User: The target is a DUF1801 domain-containing protein from Bacteroidota.

Target sequence: MASSKPQTIDDYMAAFPQSTQQAMQVVRDTIHSALPGLEETISYAIPAFKSKGKCLVYFAGYKTHVGMYPVPTAHPALSKAYEGYKTSGKGAVQFPLNKKMPVALIKKTVKLMYVEQLQKLKG

Starting nanobody, numbered sequentially along the chain: QVQLQESGGGLVQAGGSLRLSCAASGHIDDVNAMGWFRQAPGKEREFVGAIRLIPGSTSYADSVKDRFTISRDNAKNTVYLEMNNLKPEDTAVYYCAAGWTASEFFSDPSDINYWGQGTQVTVSS

Folding the sequences together gives this model.
Amino acid sequence: MASSKPQTIDDYMAAFPQSTQQAMQVVRDTIHSALPGLEETISYAIPAFKSKGKCLVYFAGYKTHVGMYPVPTAHPALSKAYEGYKTSGKGAVQFPLNKKMPVALIKKTVKLMYVEQLQKLKG
Amino acid sequence: QVQLQESGGGLVQAGGSLRLSCAASGHIDDVNAMGWFRQAPGKEREFVGAIRLIPGSTSYADSVKDRFTISRDNAKNTVYLEMNNLKPEDTAVYYCAAGWTASEFFSDPSDINYWGQGTQVTVSS
Repeated sequence: MASSKPQTIDDYMAAFPQSTQQAMQVVRDTIHSALPGLEETISYAIPAFKSKGKCLVYFAGYKTHVGMYPVPTAHPALSKAYEGYKTSGKGAVQFPLNKKMPVALIKKTVKLMYVEQLQKLKG
Repeated sequence: QVQLQESGGGLVQAGGSLRLSCAASGHIDDVNAMGWFRQAPGKEREFVGAIRLIPGSTSYADSVKDRFTISRDNAKNTVYLEMNNLKPEDTAVYYCAAGWTASEFFSDPSDINYWGQGTQVTVSS
């Protein structure tokens, strides 16, 4: 029998090992702290945060990391900070589960993503 | 509901190449992965490879690693299977699959929410 799509971020995270849930919870809380008022949703069956009717940022659990997308890792304000992380060139970043989630970097990242989204909407 | 339509199957000589397509329609945001399984006569349906729709990462069965490549056209909701250096043992009906999984990728046919009708690939010696 195939599993159903999760309806909430809590439902999504509950399917993972406890350590992965804890890491994802840090990422989730960090995004809320950085950008109060974002709406939680599930899109493509993974966690997402919406701003002005569009998904701003996604995150997902994996065996050895938490993924976050779409991160502008080439942006001059971020590029040095992300040199120590695996990235895909398509805006995917991997935060290893064997290290602390980089709260300050995540905050800086999602705030920049929000500013860029606002600029595109004016655009 | 998600509907899956495969195309591109056929007969090919050993060592040759073939590209399969799977067009997805319907409520595509209900799934987090798409992929390919295959079934040879007298065998169980087996995993070939998958792609996560966000962010586009891929995974493959060991038997096809380095010969097969999965890609996606985001604009068309279409997933491709590029098969190179084909061997007679690759002969099978290839099924497109889509679903949701908490693990990284599908590996078991019982975890699939939606199947295509299948397309035959025959590799002659």

Model: All structures and outcomes here are computed, with each effect drawn from a comparison of predicted interfaces rather than from measurement.

User: What does S57D do? Binder S57, in CDR2, has no stable contact with the target.

Model: It is computed to be favorable, and this mutant becomes the working design. D57 hydrogen bonds to target S88 and rests against S88 and K90. A carboxylate probably suits this loop, with its hydroxyl and nearby positive charge, although binder W100 gives up a hydrogen bond to the backbone of target A45.

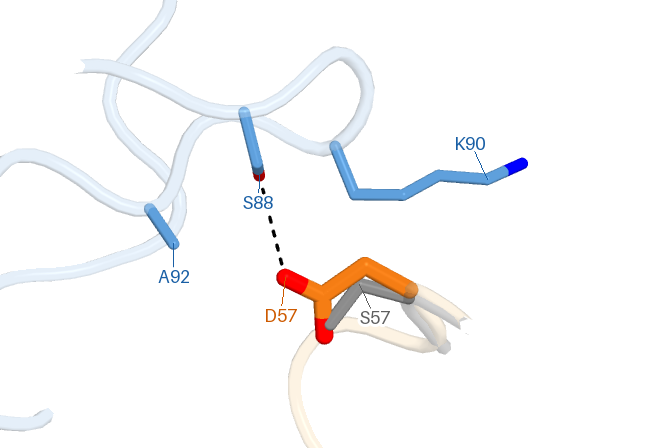
S57D beside target S88, K90 and A92, with the old side chain gray, the new one orange and target residues blue. The close-ups each come from a single predicted structure, whose polar contacts are dashed; only those that persist from model to model count as bonds in the text.

User: And S103G, in CDR3? The serine only grazes target Y62.

Model: Predicted affinity is lower. Glycine also just brushes Y62, while neighboring binder E104 stops leaning on that ring. The added flexibility may loosen the loop.

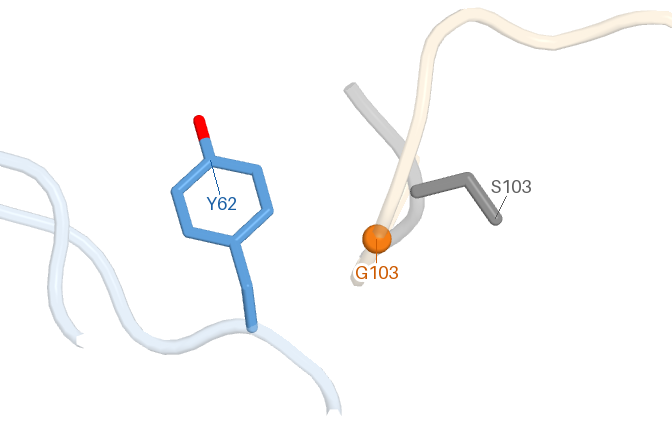
S103G near target Y62.

User: What about D29F+R52M+I54L? In CDR1, D29 forms a salt bridge with target K5 and hydrogen bonds with S43 and the backbone of Y44 and A45. In CDR2, R52 hydrogen bonds to target Y62, and I54 sits against Y44, Y58 and Y69.

Model: This mutant is far inferior by the score, and no reliable binding pose emerges. Stripping polar groups from positions 29 and 52 could be responsible, but the three mutations cannot be separated here.

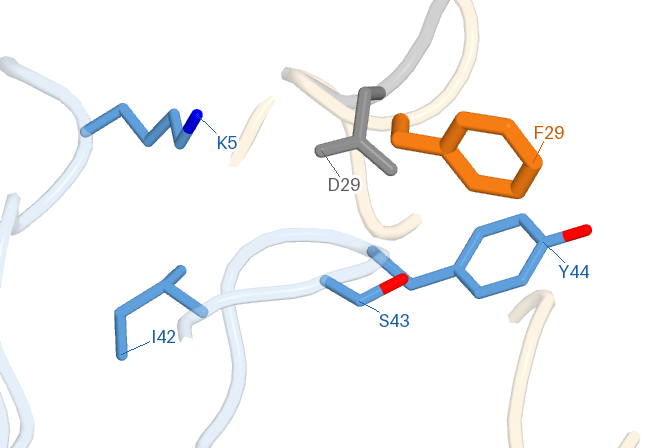
D29F with target K5, I42, S43 and Y44.

User: How does W100M fare? This CDR3 tryptophan lies against target S4 and A45.

Model: It is computed to be strongly unfavorable, and the binder can no longer be placed with confidence. A slim, flexible methionine presumably cannot replace the broad ring next to the target's N-terminal segment.

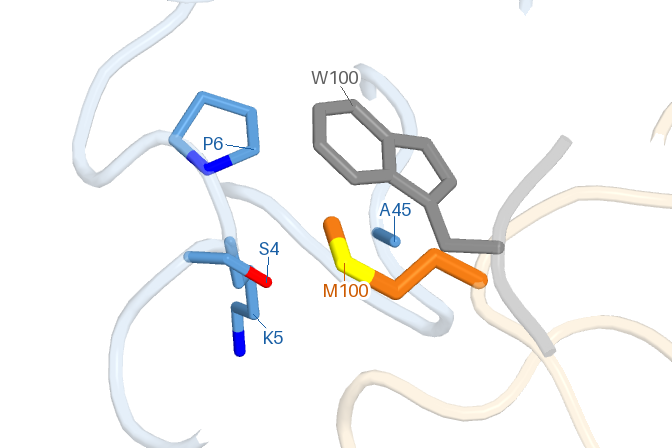
W100M laid onto the earlier pose, with target S4, K5, P6 and A45.

User: Take D30K+N32D+R52L. In CDR1, D30 touches target K5 and N32 skims Y44 and I46, while R52 has its hydrogen bond to Y62.

Model: Predicted affinity is much lower, with no trustworthy pose. A lysine facing target K5 may be repelled, and leucine cannot hydrogen bond to Y62, but no single mutation can be blamed.

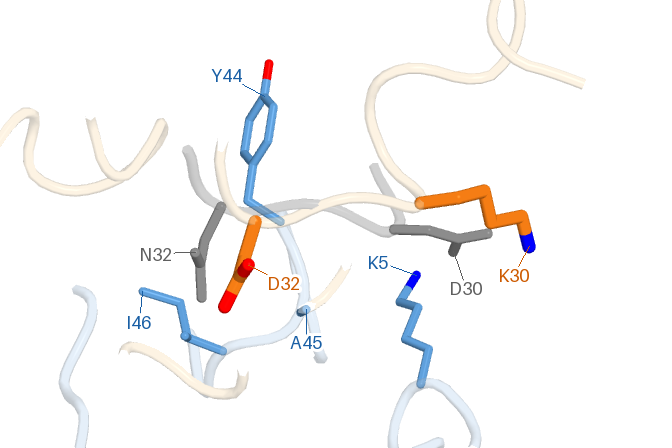
D30K and N32D with target K5, Y44, A45 and I46.

User: What happens with E104L? In CDR3, E104 contacts target Y62 and H65 and hydrogen bonds to H65 and Q94.

Model: Predicted affinity is essentially unchanged, so the working design still carries only S57D. L104 finds no lasting partner and binder D29 loses its hold on target S43, but binder A102 and F106 settle against Y62. Those gains may offset the losses.

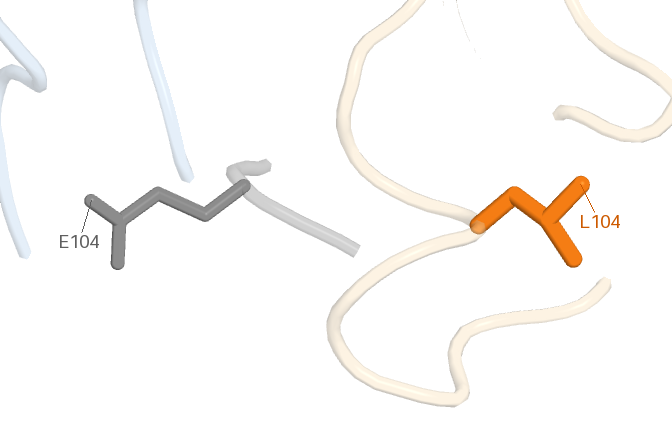
E104L, with no target residue close enough to be drawn.

User: And I54F, where the isoleucine meets target Y44, Y58 and Y69?

Model: By the score it is far inferior, and the pose becomes uncertain. An aromatic ring might seem a natural partner for three tyrosines, but it is probably too bulky for the space between them.

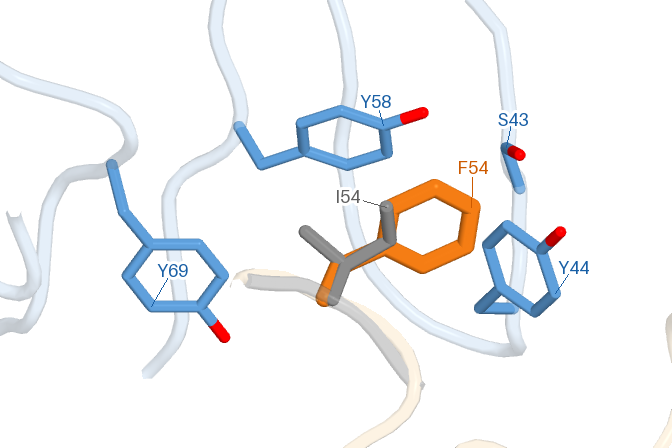
I54F laid onto the earlier pose, with target S43, Y44, Y58 and Y69.

User: What does D29Q do? The aspartate has its salt bridge to target K5 and its hydrogen bonds along S43 to A45.

Model: The change is computed to be unfavorable. Q29 touches Y44 and keeps a backbone-to-backbone hydrogen bond there, but the links to K5, S43 and A45 disappear. This site appears to need a short, negatively charged side chain.

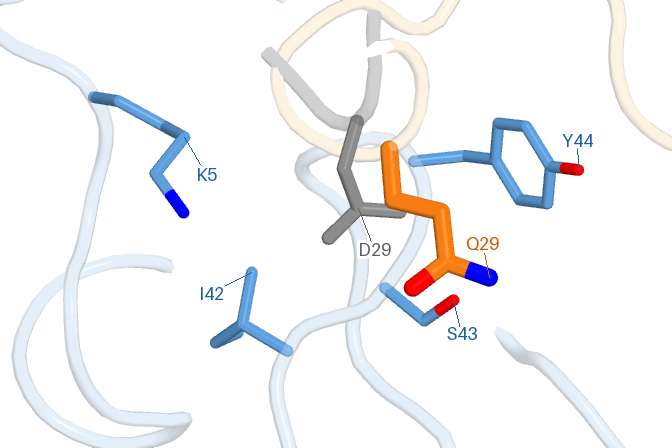
D29Q with target K5, I42, S43 and Y44.

User: How about I54N, at the same spot among target Y44, Y58 and Y69?

Model: Predicted affinity falls sharply, and no dependable pose is found. Asparagine is near isoleucine in size, so the likely problem is putting a polar amide where the rings favor a hydrocarbon.

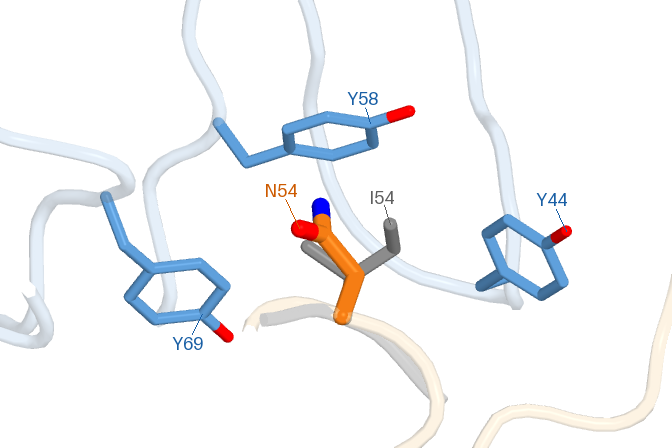
I54N laid onto the earlier pose, with target Y44, Y58 and Y69.

User: Consider D30G+G56A+E104W. D30 touches target K5, G56 in CDR2 is just within reach of K90, and E104 engages Y62, H65 and Q94.

Model: The combination is computed to be highly unfavorable, leaving the placement of the binder in doubt. Losing the acid near K5, restricting a loop glycine or crowding Y62 could each contribute.

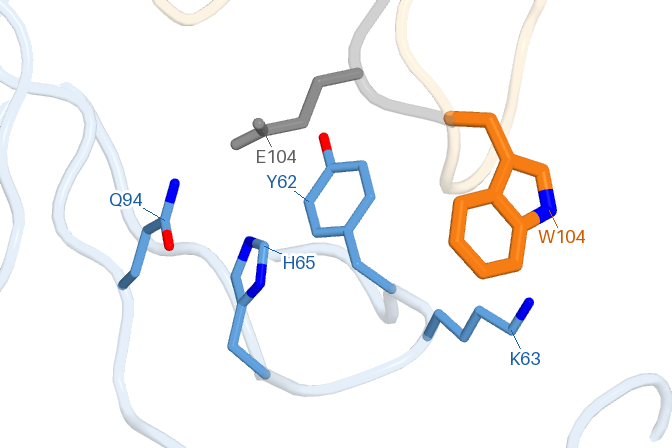
E104W laid onto the earlier pose, with target Y62, K63, H65 and Q94.

User: What about I54L+P55V+A102L? I54 meets the three tyrosines, P55 lies on target Y69, K90 and A92, and A102 in CDR3 grazes G61 and Y62.

Model: This mutant is inferior by the score. L54 keeps all three tyrosines and L102 reaches target F16. V55 touches Y69 and P70 but leaves K90 and A92, and binder D57 also comes away from K90. CDR2 may fit less well, though the cause is not isolated.

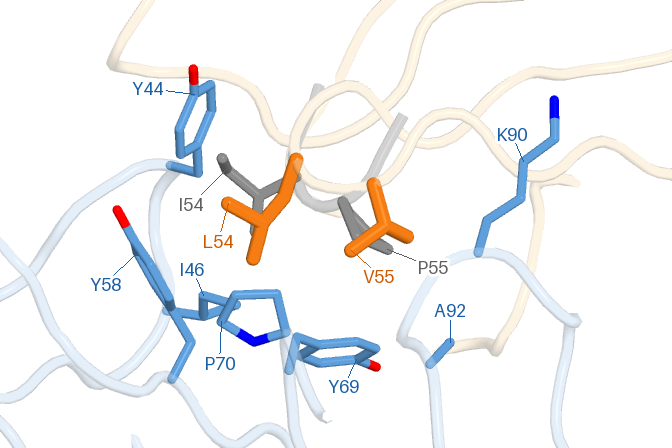
I54L and P55V with target Y44, I46, Y58, Y69, P70, K90 and A92.

User: And A33S+T101G+A102V? Neither A33 in CDR1 nor T101 in CDR3 holds a steady contact, and A102 only brushes target G61 and Y62.

Model: Predicted affinity is higher, and all three join S57D in the working design. V102 rests on target A15 and F16, and binder E104 gains a hydrogen bond to the backbone of K63. S33 and G101 make no stable contact. Added hydrophobic packing or a reshaped CDR3 could explain the gain, but the credit belongs to the set.

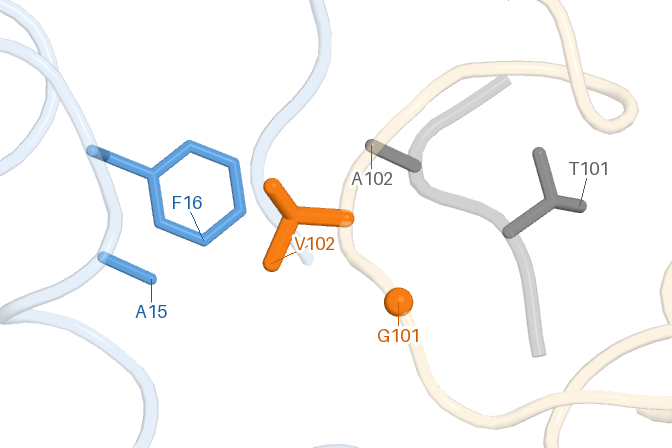
A102V and T101G with target A15 and F16.

User: How does I54Y compare? The isoleucine now touches target I46 as well as Y44, Y58 and Y69.

Model: It is far inferior by the score. Y54 still meets the tyrosines but trades I46 for P70, while binder N32 and V102 lose contacts with target A45 and A15. As with phenylalanine, the ring is probably too large and may shift the binder.

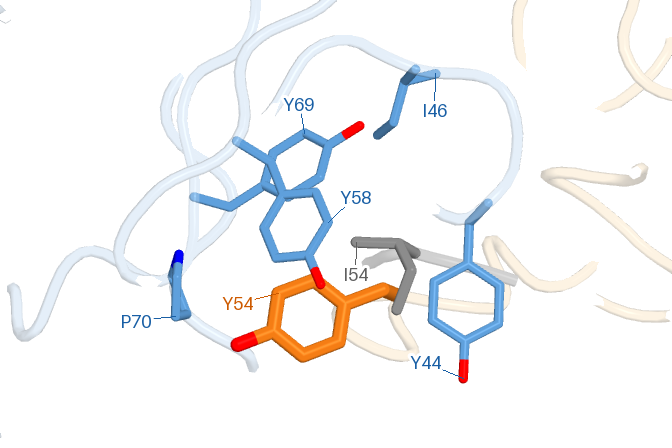
I54Y with target Y44, I46, Y58, Y69 and P70.

User: What does V31F do? This CDR1 valine makes only glancing contact with target Y44 and A45.

Model: The mutation is computed to be unfavorable. F31 gains no firmer contact, and binder D29 loses its backbone hydrogen bond with A45, while binder N32 moves from A45 to Y44. The extra bulk seems to disturb the pairing of the two backbones.

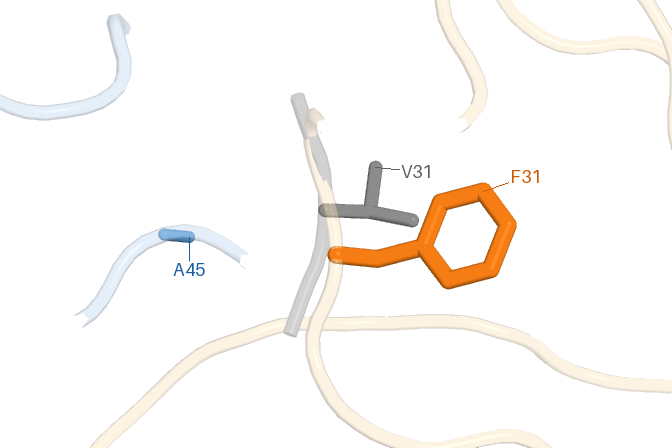
V31F near target A45.

User: And E104I? The glutamate currently lies against target Y62 and hydrogen bonds to the backbone of K63.

Model: Predicted affinity drops. I104 keeps the Y62 contact, but its side chain cannot hydrogen bond. Since leucine was tolerated in the earlier design, the cost may come from isoleucine's branching near the backbone, or from the K63 bond mattering in this altered CDR3.

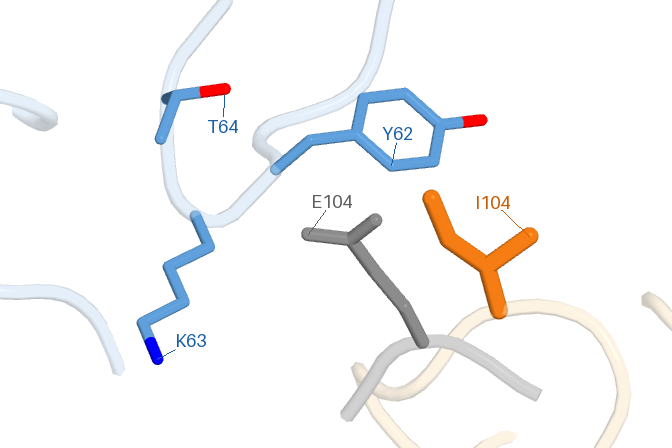
E104I with target Y62, K63 and T64.

User: What happens with R52E? The arginine both hydrogen bonds to target Y62 and rests against it.

Model: This mutant is superior by the score, so R52E enters the working design. E52 preserves both interactions with Y62. Binder N32 gains a hydrogen bond to the backbone of target Y44 and a contact with I46, and binder D57 hydrogen bonds to S88, though a few packing contacts go. The shorter side chain may let CDR1 and CDR2 seat better, and negative charge may suit this lysine-rich target.

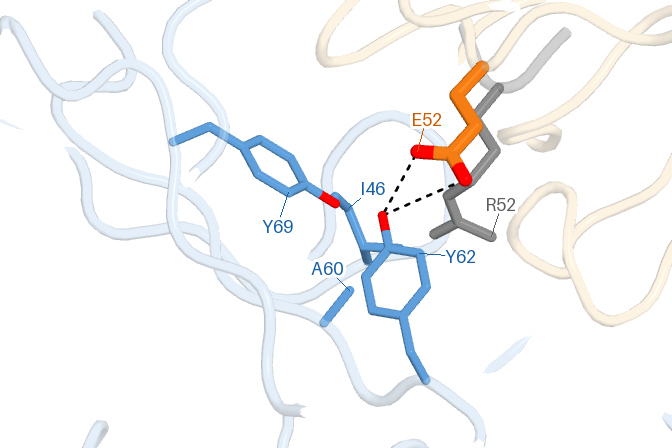
R52E with target I46, A60, Y62 and Y69.

User: How about D57S+G101T+P109E? D57 hydrogen bonds to target S88 and touches K90, G101 skims M1, and P109 in CDR3 has no regular partner.

Model: Together they are computed to be unfavorable. S57 keeps the S88 bond but loses K90, while T101 and E109 add no contact. That fits the earlier benefit of aspartate at 57, although the other two mutations may share the cost.

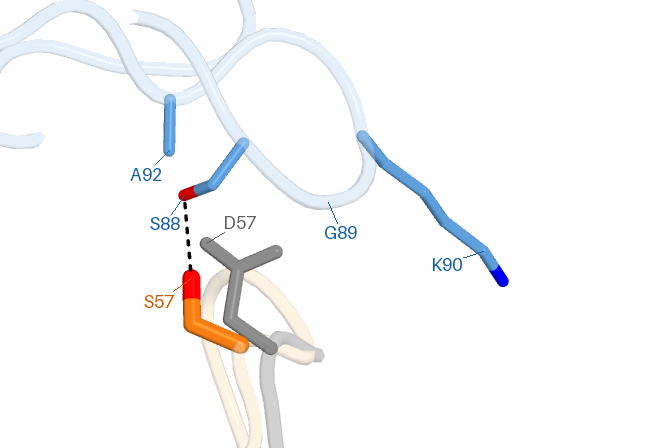
D57S with target S88, G89, K90 and A92.

User: What does I54L do alone, with I54 against target Y44, Y58 and Y69?

Model: Predicted affinity is lower. L54 touches the same tyrosines, but binder D29 loses its hydrogen bonds to target S43 and one to the Y44 backbone. Even a change in branching appears to shift the binder along this strand.

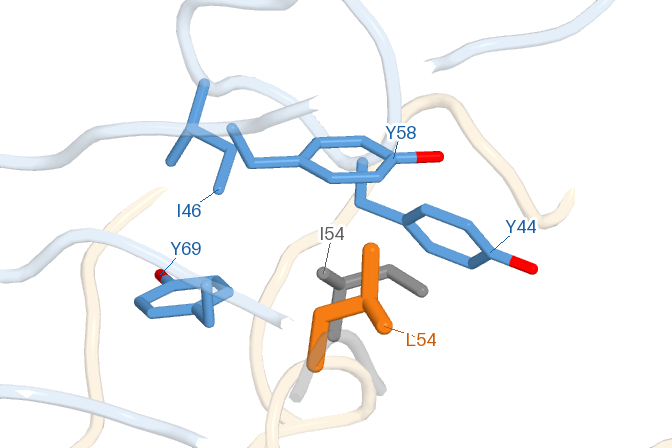
I54L with target Y44, I46, Y58 and Y69.

User: Which design is best overall, and what does this target want from a binder?

Model: The best is A33S+R52E+S57D+T101G+A102V. It is far superior to the start by the score, and its interface is confidently predicted.

Its sequence: QVQLQESGGGLVQAGGSLRLSCAASGHIDDVNSMGWFRQAPGKEREFVGAIELIPGDTSYADSVKDRFTISRDNAKNTVYLEMNNLKPEDTAVYYCAAGWGVSEFFSDPSDINYWGQGTQVTVSS

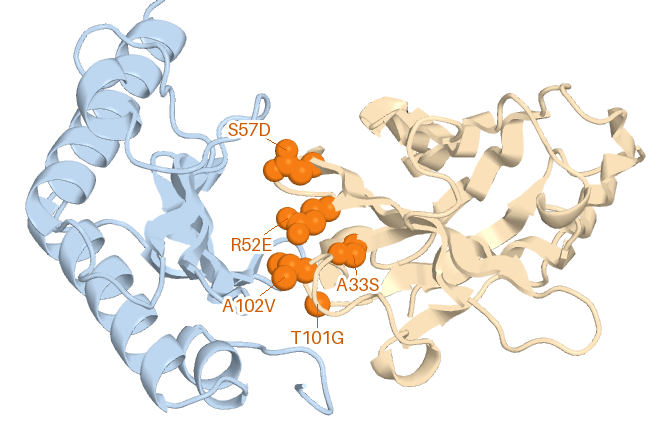
The final complex, with the target pale blue, the binder pale orange and side chains that differ from the start as orange spheres.

The predictions favor isoleucine at binder position 54, against target Y44, Y58 and Y69, with L53 and P55 packing alongside. They favor aspartate at 29, hydrogen bonding along target S43 to A45, and the broad ring of W100 against target S3 to K5.

Acidic side chains suit several surrounding sites in the models: E52 at target Y62, D57 at S88 and K90, and D30 at K5, though D30 is never varied alone. In CDR3, V102, E104 and F105 gather around target Y62, with V102 supported only as part of a set with S33 and G101.

The predictions argue against aromatic or polar residues at 54, and even leucine there. They also disfavor glutamine at 29, added bulk at 31, methionine at 100, glycine at 103 and isoleucine at 104.